# A nanobody against a KTSC domain

An arginine on a loop of the target offers a binder two kinds of contact: a charged tip to pair with and a long stem to pack against. Beside it lie an exposed phenylalanine and a largely hydrophobic patch between helix and strand. The target is a KTSC domain-containing protein from Flavobacteriaceae, and the binder is a nanobody, numbered sequentially along its chain. All structures and binding effects here are inferred by computation, not observed.

Target: MEKYSNKRGNSPITYFQIENNRIIVQFKEGKSYTYSHLKAGRHHVEQMKTLARTGSGLCAYITQNVRFKYD

Starting nanobody: QVQLVESGGGLVQAGGSLKVSCAASGRTLSDLSTAWFRQAPGKEREFVSGIDGPGFTTYADSVKGRFTISRDNTKNTVSLQMDSLKPEDTAVYYCAATLRPSDRYRSPSIYSYWGQGTQVTVSS

Predicted starting complex, target first:
């Protein structure tokens, strides 16, 4: 997994892993959640990959668009 | 398979504060979406606040800024800190949980597990 830069300093996200059809997001409580093209939708997953690499806005994006759409 | 037990209710003056807690057994609360609902006499249960598996929180507009939901994974409890209480907050407060959360999280119908409730009374 890659470390989330957390540029704002207040995200609960710690690590992520990008795969072709999904992104895996780990939170500071230690649990990981998978957001797949199938469950969360391709456009959301691709945007999440961009935000994960940027290190800002991923948590807000999840809560606004895919909050319960994990595997 | 999941049991929920509320505690911490009581009588408080308007403007006061109270903390209610929900202890879970049978499953870890980080595997669940948990919510507080309340029901006043003659009214339907209404959503108050929720916390999901990743720890994202939501509040009803009527309590936003006054109530704070939190989860302690070590104790397997969810708590609701209620500040600036009003007589309109008087109700039985229920802890509810689901393994199958959805965008309908404000509806009681998605929750499979319910506590017995704890009475909160706010006197004017």
């Amino acid at each position: 997994m890659e470390k989330y830069s957390n540029k704002r300093g207040n995200s609960p996200i710690t690590y992520f892993q990008i795969e072709n059809n999904r992104i895996i997001v780990q939170f500071k409580e230690g649990k990981s959640y998978t957001y797949s093209h199938l469950k969360a939708g391709r456009h959301h997953v691709e945007q999440m990959k961009t935000l994960a690499r940027t290190g800002s806005g991923l948590c807000a994006y999840i809560t606004q668009n895919v909050r319960f759409k994990y595997d | 398979q999941v049991q929920l037990v509320e505690s911490g209710g009581g009588l408080v003056q308007a403007g006061g504060s109270l903390k209610v807690s929900c202890a879970a057994s049978g499953r870890t609360l980080s595997d669940l979406s948990t919510a507080w609902f309340r029901q006043a006499p003659g009214k339907e249960r209404e959503f108050v606040s929720g916390i999901d598996g990743p720890g994202f929180t939501t509040y009803a507009d009527s309590v936003k800024g006054r109530f704070t939901i939190s989860r302690d994974n070590t104790k397997n409890t969810v708590s609701l800190q209620m500040d600036s209480l009003k007589p309109e907050d008087t109700a039985v407060y229920y802890c509810a949980a689901t393994l199958r959360p959805s965008d309908r999280y404000r509806s009681p119908s998605i929750y499979s597990y319910w506590g017995q409730g704890t009475q909160v009374t706010v006197s004017s």

At the start, the binder's CDR2 covers the patch, with P54 against target F27 and Y33, and F56 against target F27, C59, I62, T63 and R67. Binder D52 forms a salt bridge with that arginine, R67, while CDR3 rests on the phenylalanine, target F68. Each variant is compared with the parent, the best design so far.

## The loop around target R67 and F68

The first variant combines D31L in CDR1 with S102P in CDR3. Binder D31 forms a salt bridge with target K31, and S102 only grazes target F68. The pair is expected to hurt, and the variant has no reliable bound model. Leucine cannot pair with lysine and proline constrains the backbone, so either could be responsible.

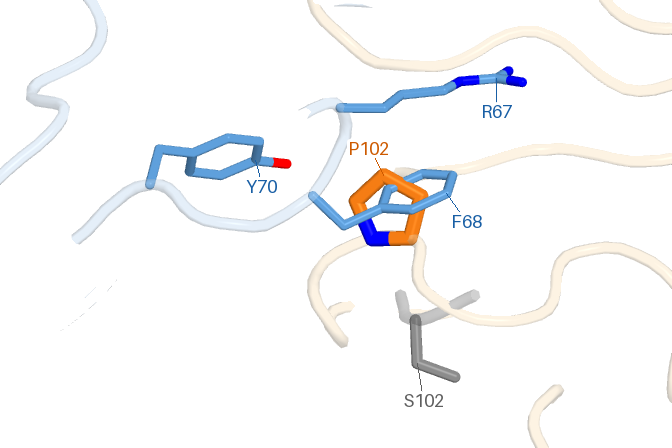
S102P, overlaid on the parent's pose near target R67, F68 and Y70, with the old side chain gray, the new one orange and target residues blue. Throughout, dashed lines are the polar contacts of just the one model drawn; the description keeps to bonds found in a majority of the models.

P101G replaces a CDR3 proline that packs against target F68. The result is a predicted gain, and this variant becomes the parent. Glycine hardly meets F68, and binder D52 stops packing there, but binder R100 now hydrogen-bonds to the backbone of target F68 and Y70. Removing the proline probably frees the loop to place R100, even though this brings it near the like charge of target K39.

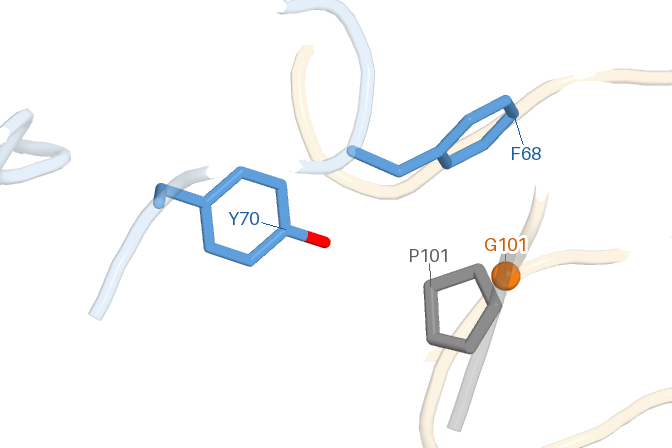
P101G beside target F68 and Y70.

S33R and D52G come together. Binder S33, in CDR1, brushes target F68, while D52 pairs with target R67. This variant is expected to be a weaker binder, and its placement is uncertain. Removing an acid and adding a positive charge could both disfavor the approach to R67.

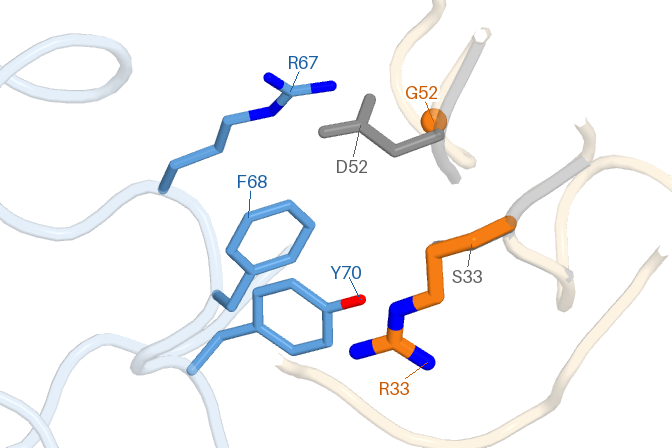
S33R and D52G, overlaid on the parent's pose near target R67, F68 and Y70.

Next are T58D in CDR2 and T98I in CDR3. In this parent, T58 only skims target R67, and T98 has no lasting target contact. The combination is expected to help and is carried forward. D58 joins D52 in salt-bridging R67, binder D103 comes to pack on target F68, and I98 makes no steady contact. The added charge pairing is the likeliest reason, although I98 could act through the shape of its loop.

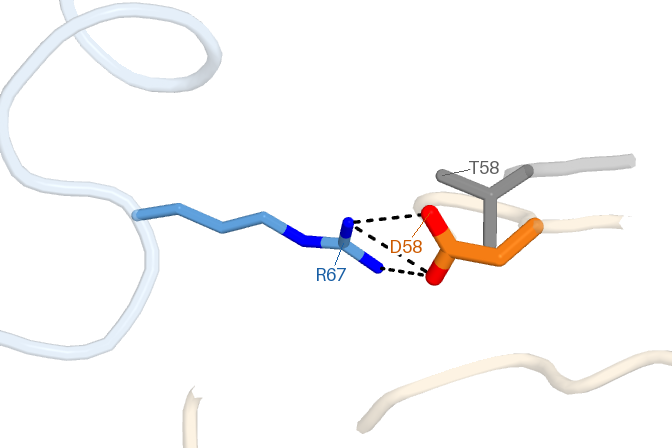
T58D beside target R67.

R100F and Y105R both alter CDR3. Binder R100 holds the target backbone at F68 and Y70 and packs on Y70, while Y105 lies against F68. A large predicted loss follows, with no dependable pose. Phenylalanine cannot donate side-chain hydrogen bonds, and arginine at 105 gives up an aromatic contact, so both are plausible causes.

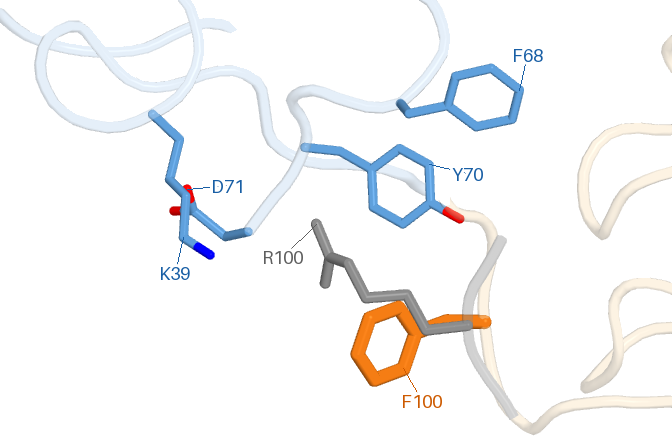
R100F, overlaid on the parent's pose near target K39, F68, Y70 and D71.

## The flanks, at target E29 and F68

S30Y and G101Y enlarge two lightly engaged residues. Binder S30 skims target E29, K31 and Y33, and G101 skims target F68 and Y70. Together they are expected to hurt. Yet Y30 packs on E29 and hydrogen-bonds to its backbone, and Y101 packs on F68. These added contacts do not explain the outcome.

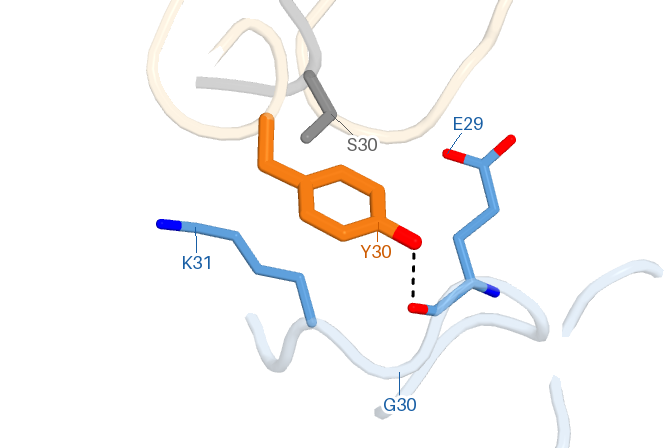
S30Y beside target E29, G30 and K31.

S102G removes a CDR3 side chain that makes only glancing contact with target F68. The variant is expected to be a much weaker binder. Glycine still grazes F68, and binder Y105 gains a hydrogen bond to target R67. However, the D58 salt bridge, the R100 bond to the F68 backbone and the D103 packing all disappear. Serine probably supports a loop shape on which other contacts depend.

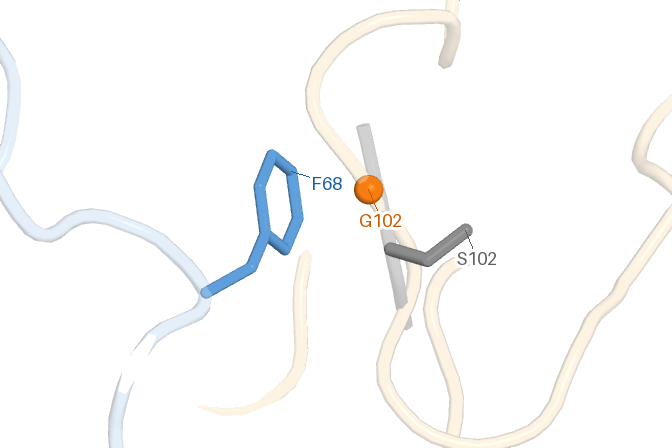
S102G beside target F68.

## CDR2 and the surface beneath it

D52Q changes only the binder aspartate that pairs with target R67. It brings a large predicted loss and leaves no convincing bound arrangement. Glutamine is polar but longer and neutral, which suggests that this position needs the charge, the short reach or both.

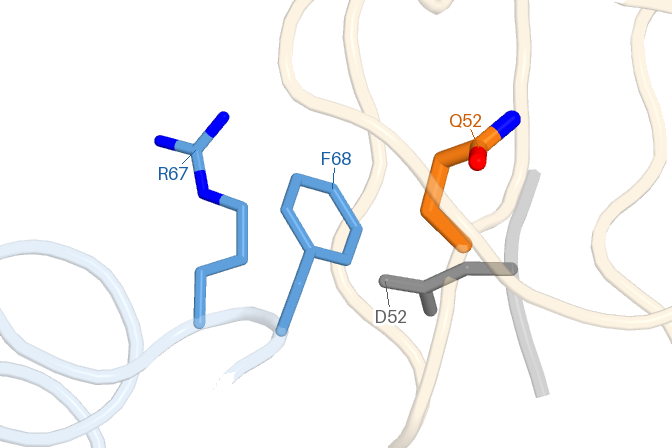
D52Q near target R67 and F68.

D52S and F56T replace that same aspartate and the binder phenylalanine spanning target F27, C59, I62, T63 and R67. The pair is expected to hurt badly, and no trustworthy pose emerges. Small hydroxyl-bearing side chains presumably supply neither the charge pairing nor the hydrophobic coverage.

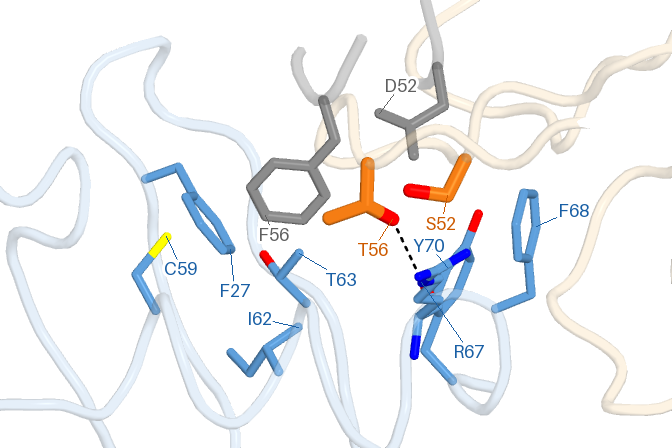
F56T and D52S near target F27, C59, I62, T63, R67, F68 and Y70.

F56I revisits the phenylalanine on the patch, while D58T undoes the acid added beside target R67. The predicted loss is large. I56 keeps its packing on target T63 and R67 and a backbone hydrogen bond to R67, but no longer reaches F27, C59 or I62. T58 packs on and hydrogen-bonds to R67 in place of the salt bridge, and binder R100 and D103 lose contacts with target F68. Shorter reach and lost charge may both contribute.

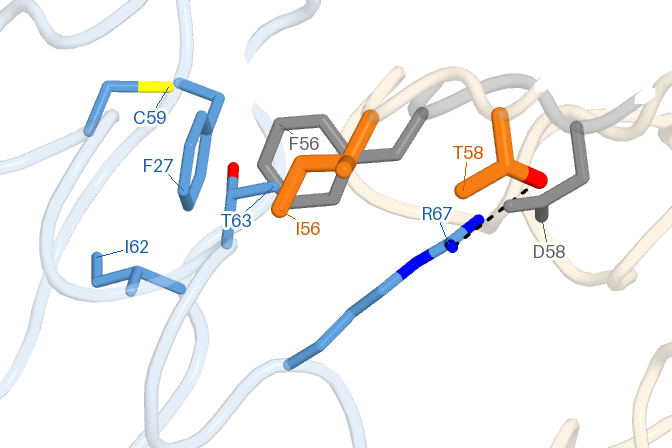
F56I and D58T beside target F27, C59, I62, T63 and R67.

## Target F68 and the neighboring patch

S33A and G101S are small replacements. Binder S33 has no steady target contact in this parent, and G101 lightly touches target F68 and Y70. This variant is expected to be a stronger binder and becomes the parent. S101 packs on F68, while A33 remains without steady contact. Serine may add contact without proline's constraint or tyrosine's bulk, but its effect cannot be separated from that of A33.

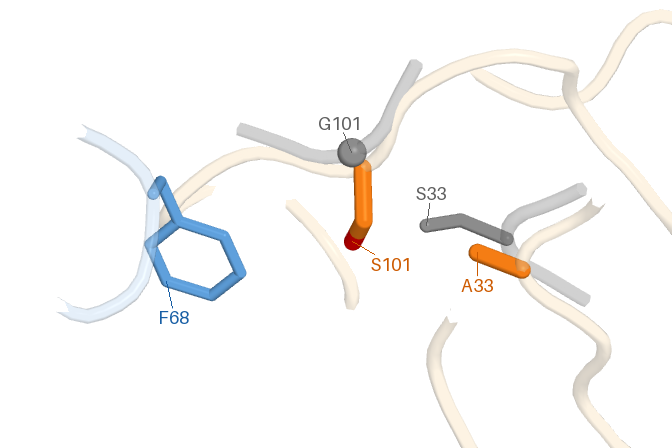
G101S and S33A, with target F68.

F56D puts an acid in place of the binder ring that covers the patch from target F27 to R67. It is expected to hurt severely, and the binder has no well-defined placement. Although R67 is close, the surface here is mostly nonpolar and probably cannot compensate for burying a charge.

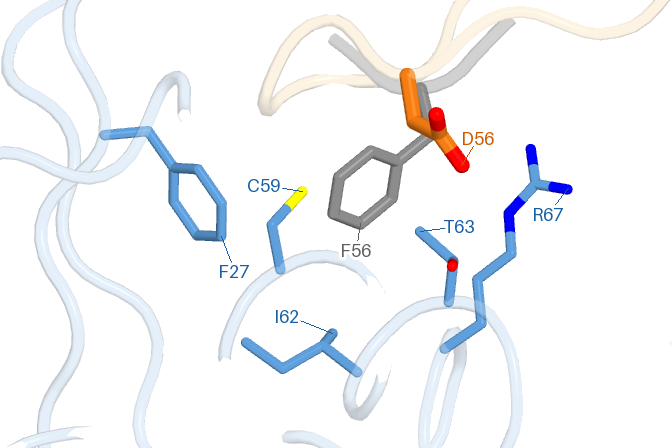
F56D, overlaid on the parent's pose near target F27, C59, I62, T63 and R67.

F56L and S102V replace that ring and the CDR3 serine grazing target F68. The outcome is a large predicted loss. L56 packs only on target R67, to which its backbone hydrogen-bonds, and V102 still just brushes F68. The D58 salt bridge and D103 packing are gone. Leucine appears unable to span the patch, though valine may also disturb CDR3.

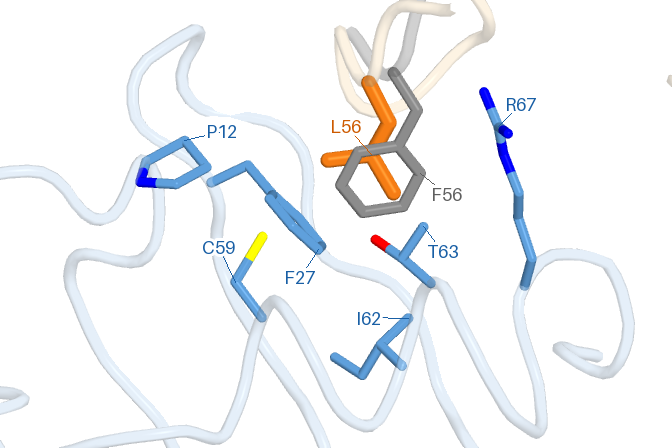
F56L, from the variant with S102V, near target P12, F27, C59, I62, T63 and R67.

F56L is then paired with S30D, at the CDR1 serine that skims target E29, K31 and Y33. This variant is expected to bind far more weakly than the parent. D30 packs on target K31 and forms a salt bridge with it, but L56 again contacts only R67, and the D58 salt bridge is lost. The pattern shared by both leucine variants points to the missing ring, for which a peripheral salt bridge apparently cannot make up.

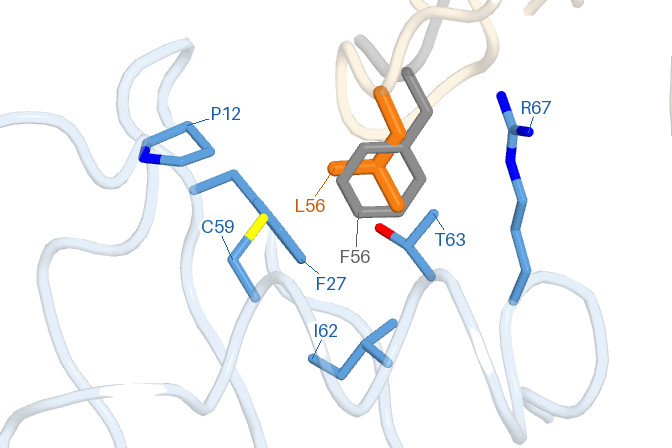
F56L, from the variant with S30D, near target P12, F27, C59, I62, T63 and R67.

## The target backbone at F68 and Y70

R100Q and S102I replace the binder arginine bonded to this backbone and the serine that brushes target F68. They are expected to hurt greatly, and the modelled pose is unreliable. Glutamine can donate hydrogen bonds but may fall short of the backbone, while isoleucine could distort the loop.

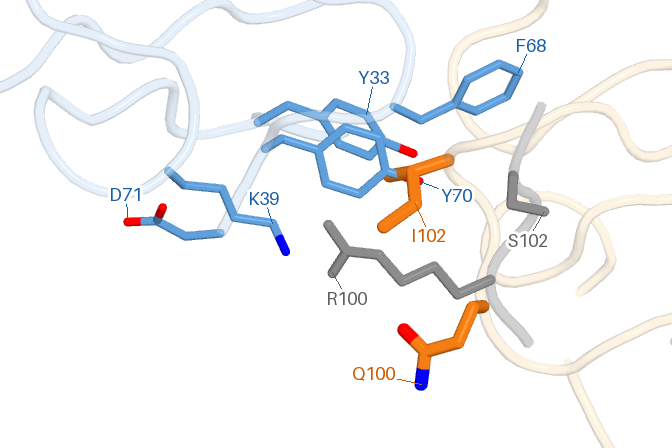
R100Q and S102I, overlaid on the parent's pose near target Y33, K39, F68, Y70 and D71.

R100V and Y105W change the same arginine and the binder tyrosine resting on target F68. A large predicted loss results, again without a credible pose. Valine lacks arginine's reach and hydrogen-bond donors, and the contribution of the bulkier tryptophan is unresolved.

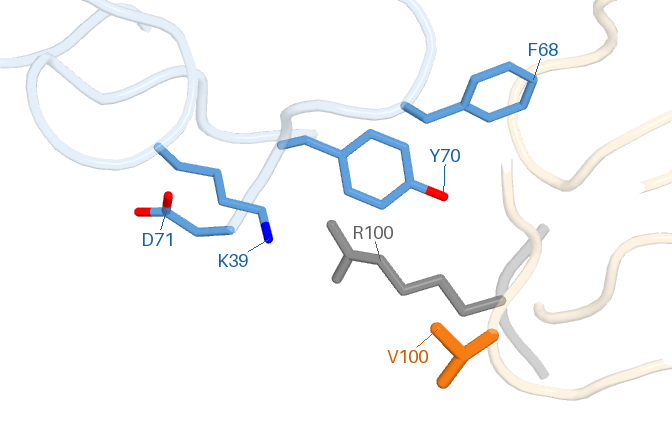
R100V, overlaid on the parent's pose near target K39, F68, Y70 and D71.

R100Y alone replaces the binder arginine, which bonds to the target backbone, packs on target Y70 and sits near target K39. The variant is expected to be a far weaker binder, and no settled pose is found. Tyrosine removes the like-charge pairing and could in principle stack on Y70, so arginine's backbone bonds probably matter more than either.

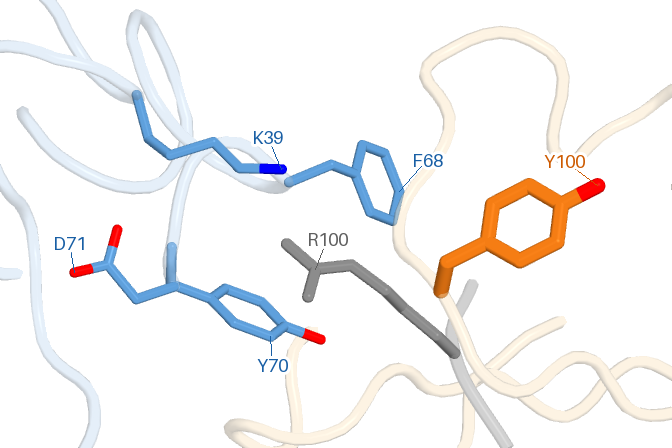
R100Y near target K39, F68, Y70 and D71.

## The assembled interface

The best design carries S33A, T58D, T98I and P101S, the last reached by way of glycine. It is expected to be a much stronger binder than the starting nanobody, although confidence in its modelled interface is only moderate.

Final nanobody: QVQLVESGGGLVQAGGSLKVSCAASGRTLSDLATAWFRQAPGKEREFVSGIDGPGFTDYADSVKGRFTISRDNTKNTVSLQMDSLKPEDTAVYYCAAILRSSDRYRSPSIYSYWGQGTQVTVSS

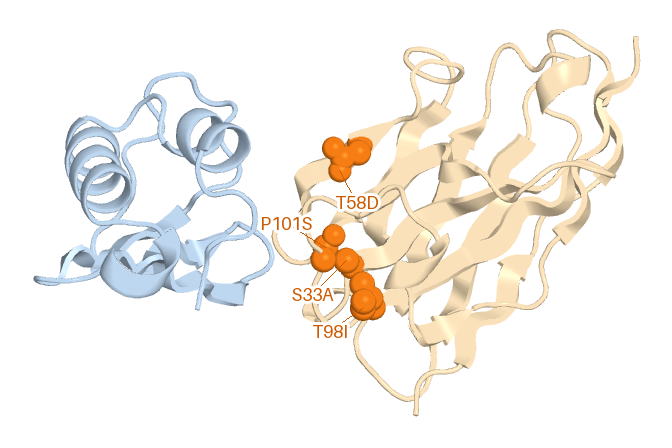
The final complex, with the target pale blue, the binder pale orange and side chains that differ from the start as orange spheres.

## What the target asks of a binder

The predictions favor phenylalanine at binder position 56, spanning target F27, C59, I62, T63 and R67, with aspartates at 52 and 58 pairing with R67. In CDR3, they favor arginine at 100 for the target backbone at F68 and Y70, a small residue at 101 and serine at 102. Single replacements support the choices at 52, 56, 100 and 102, whereas the evidence for D58 and S101 comes from paired ones.

The final model also retains binder Y105 on target F68, P54 on target F27 and Y33, D31 paired with target K31, and framework R71 and N73 at target E29. None of these is varied alone.

The predictions argue against smaller or charged side chains at 56, neutralizing 52, replacing R100 to relieve its proximity to target K39, and treating S102 as dispensable because it makes so little contact.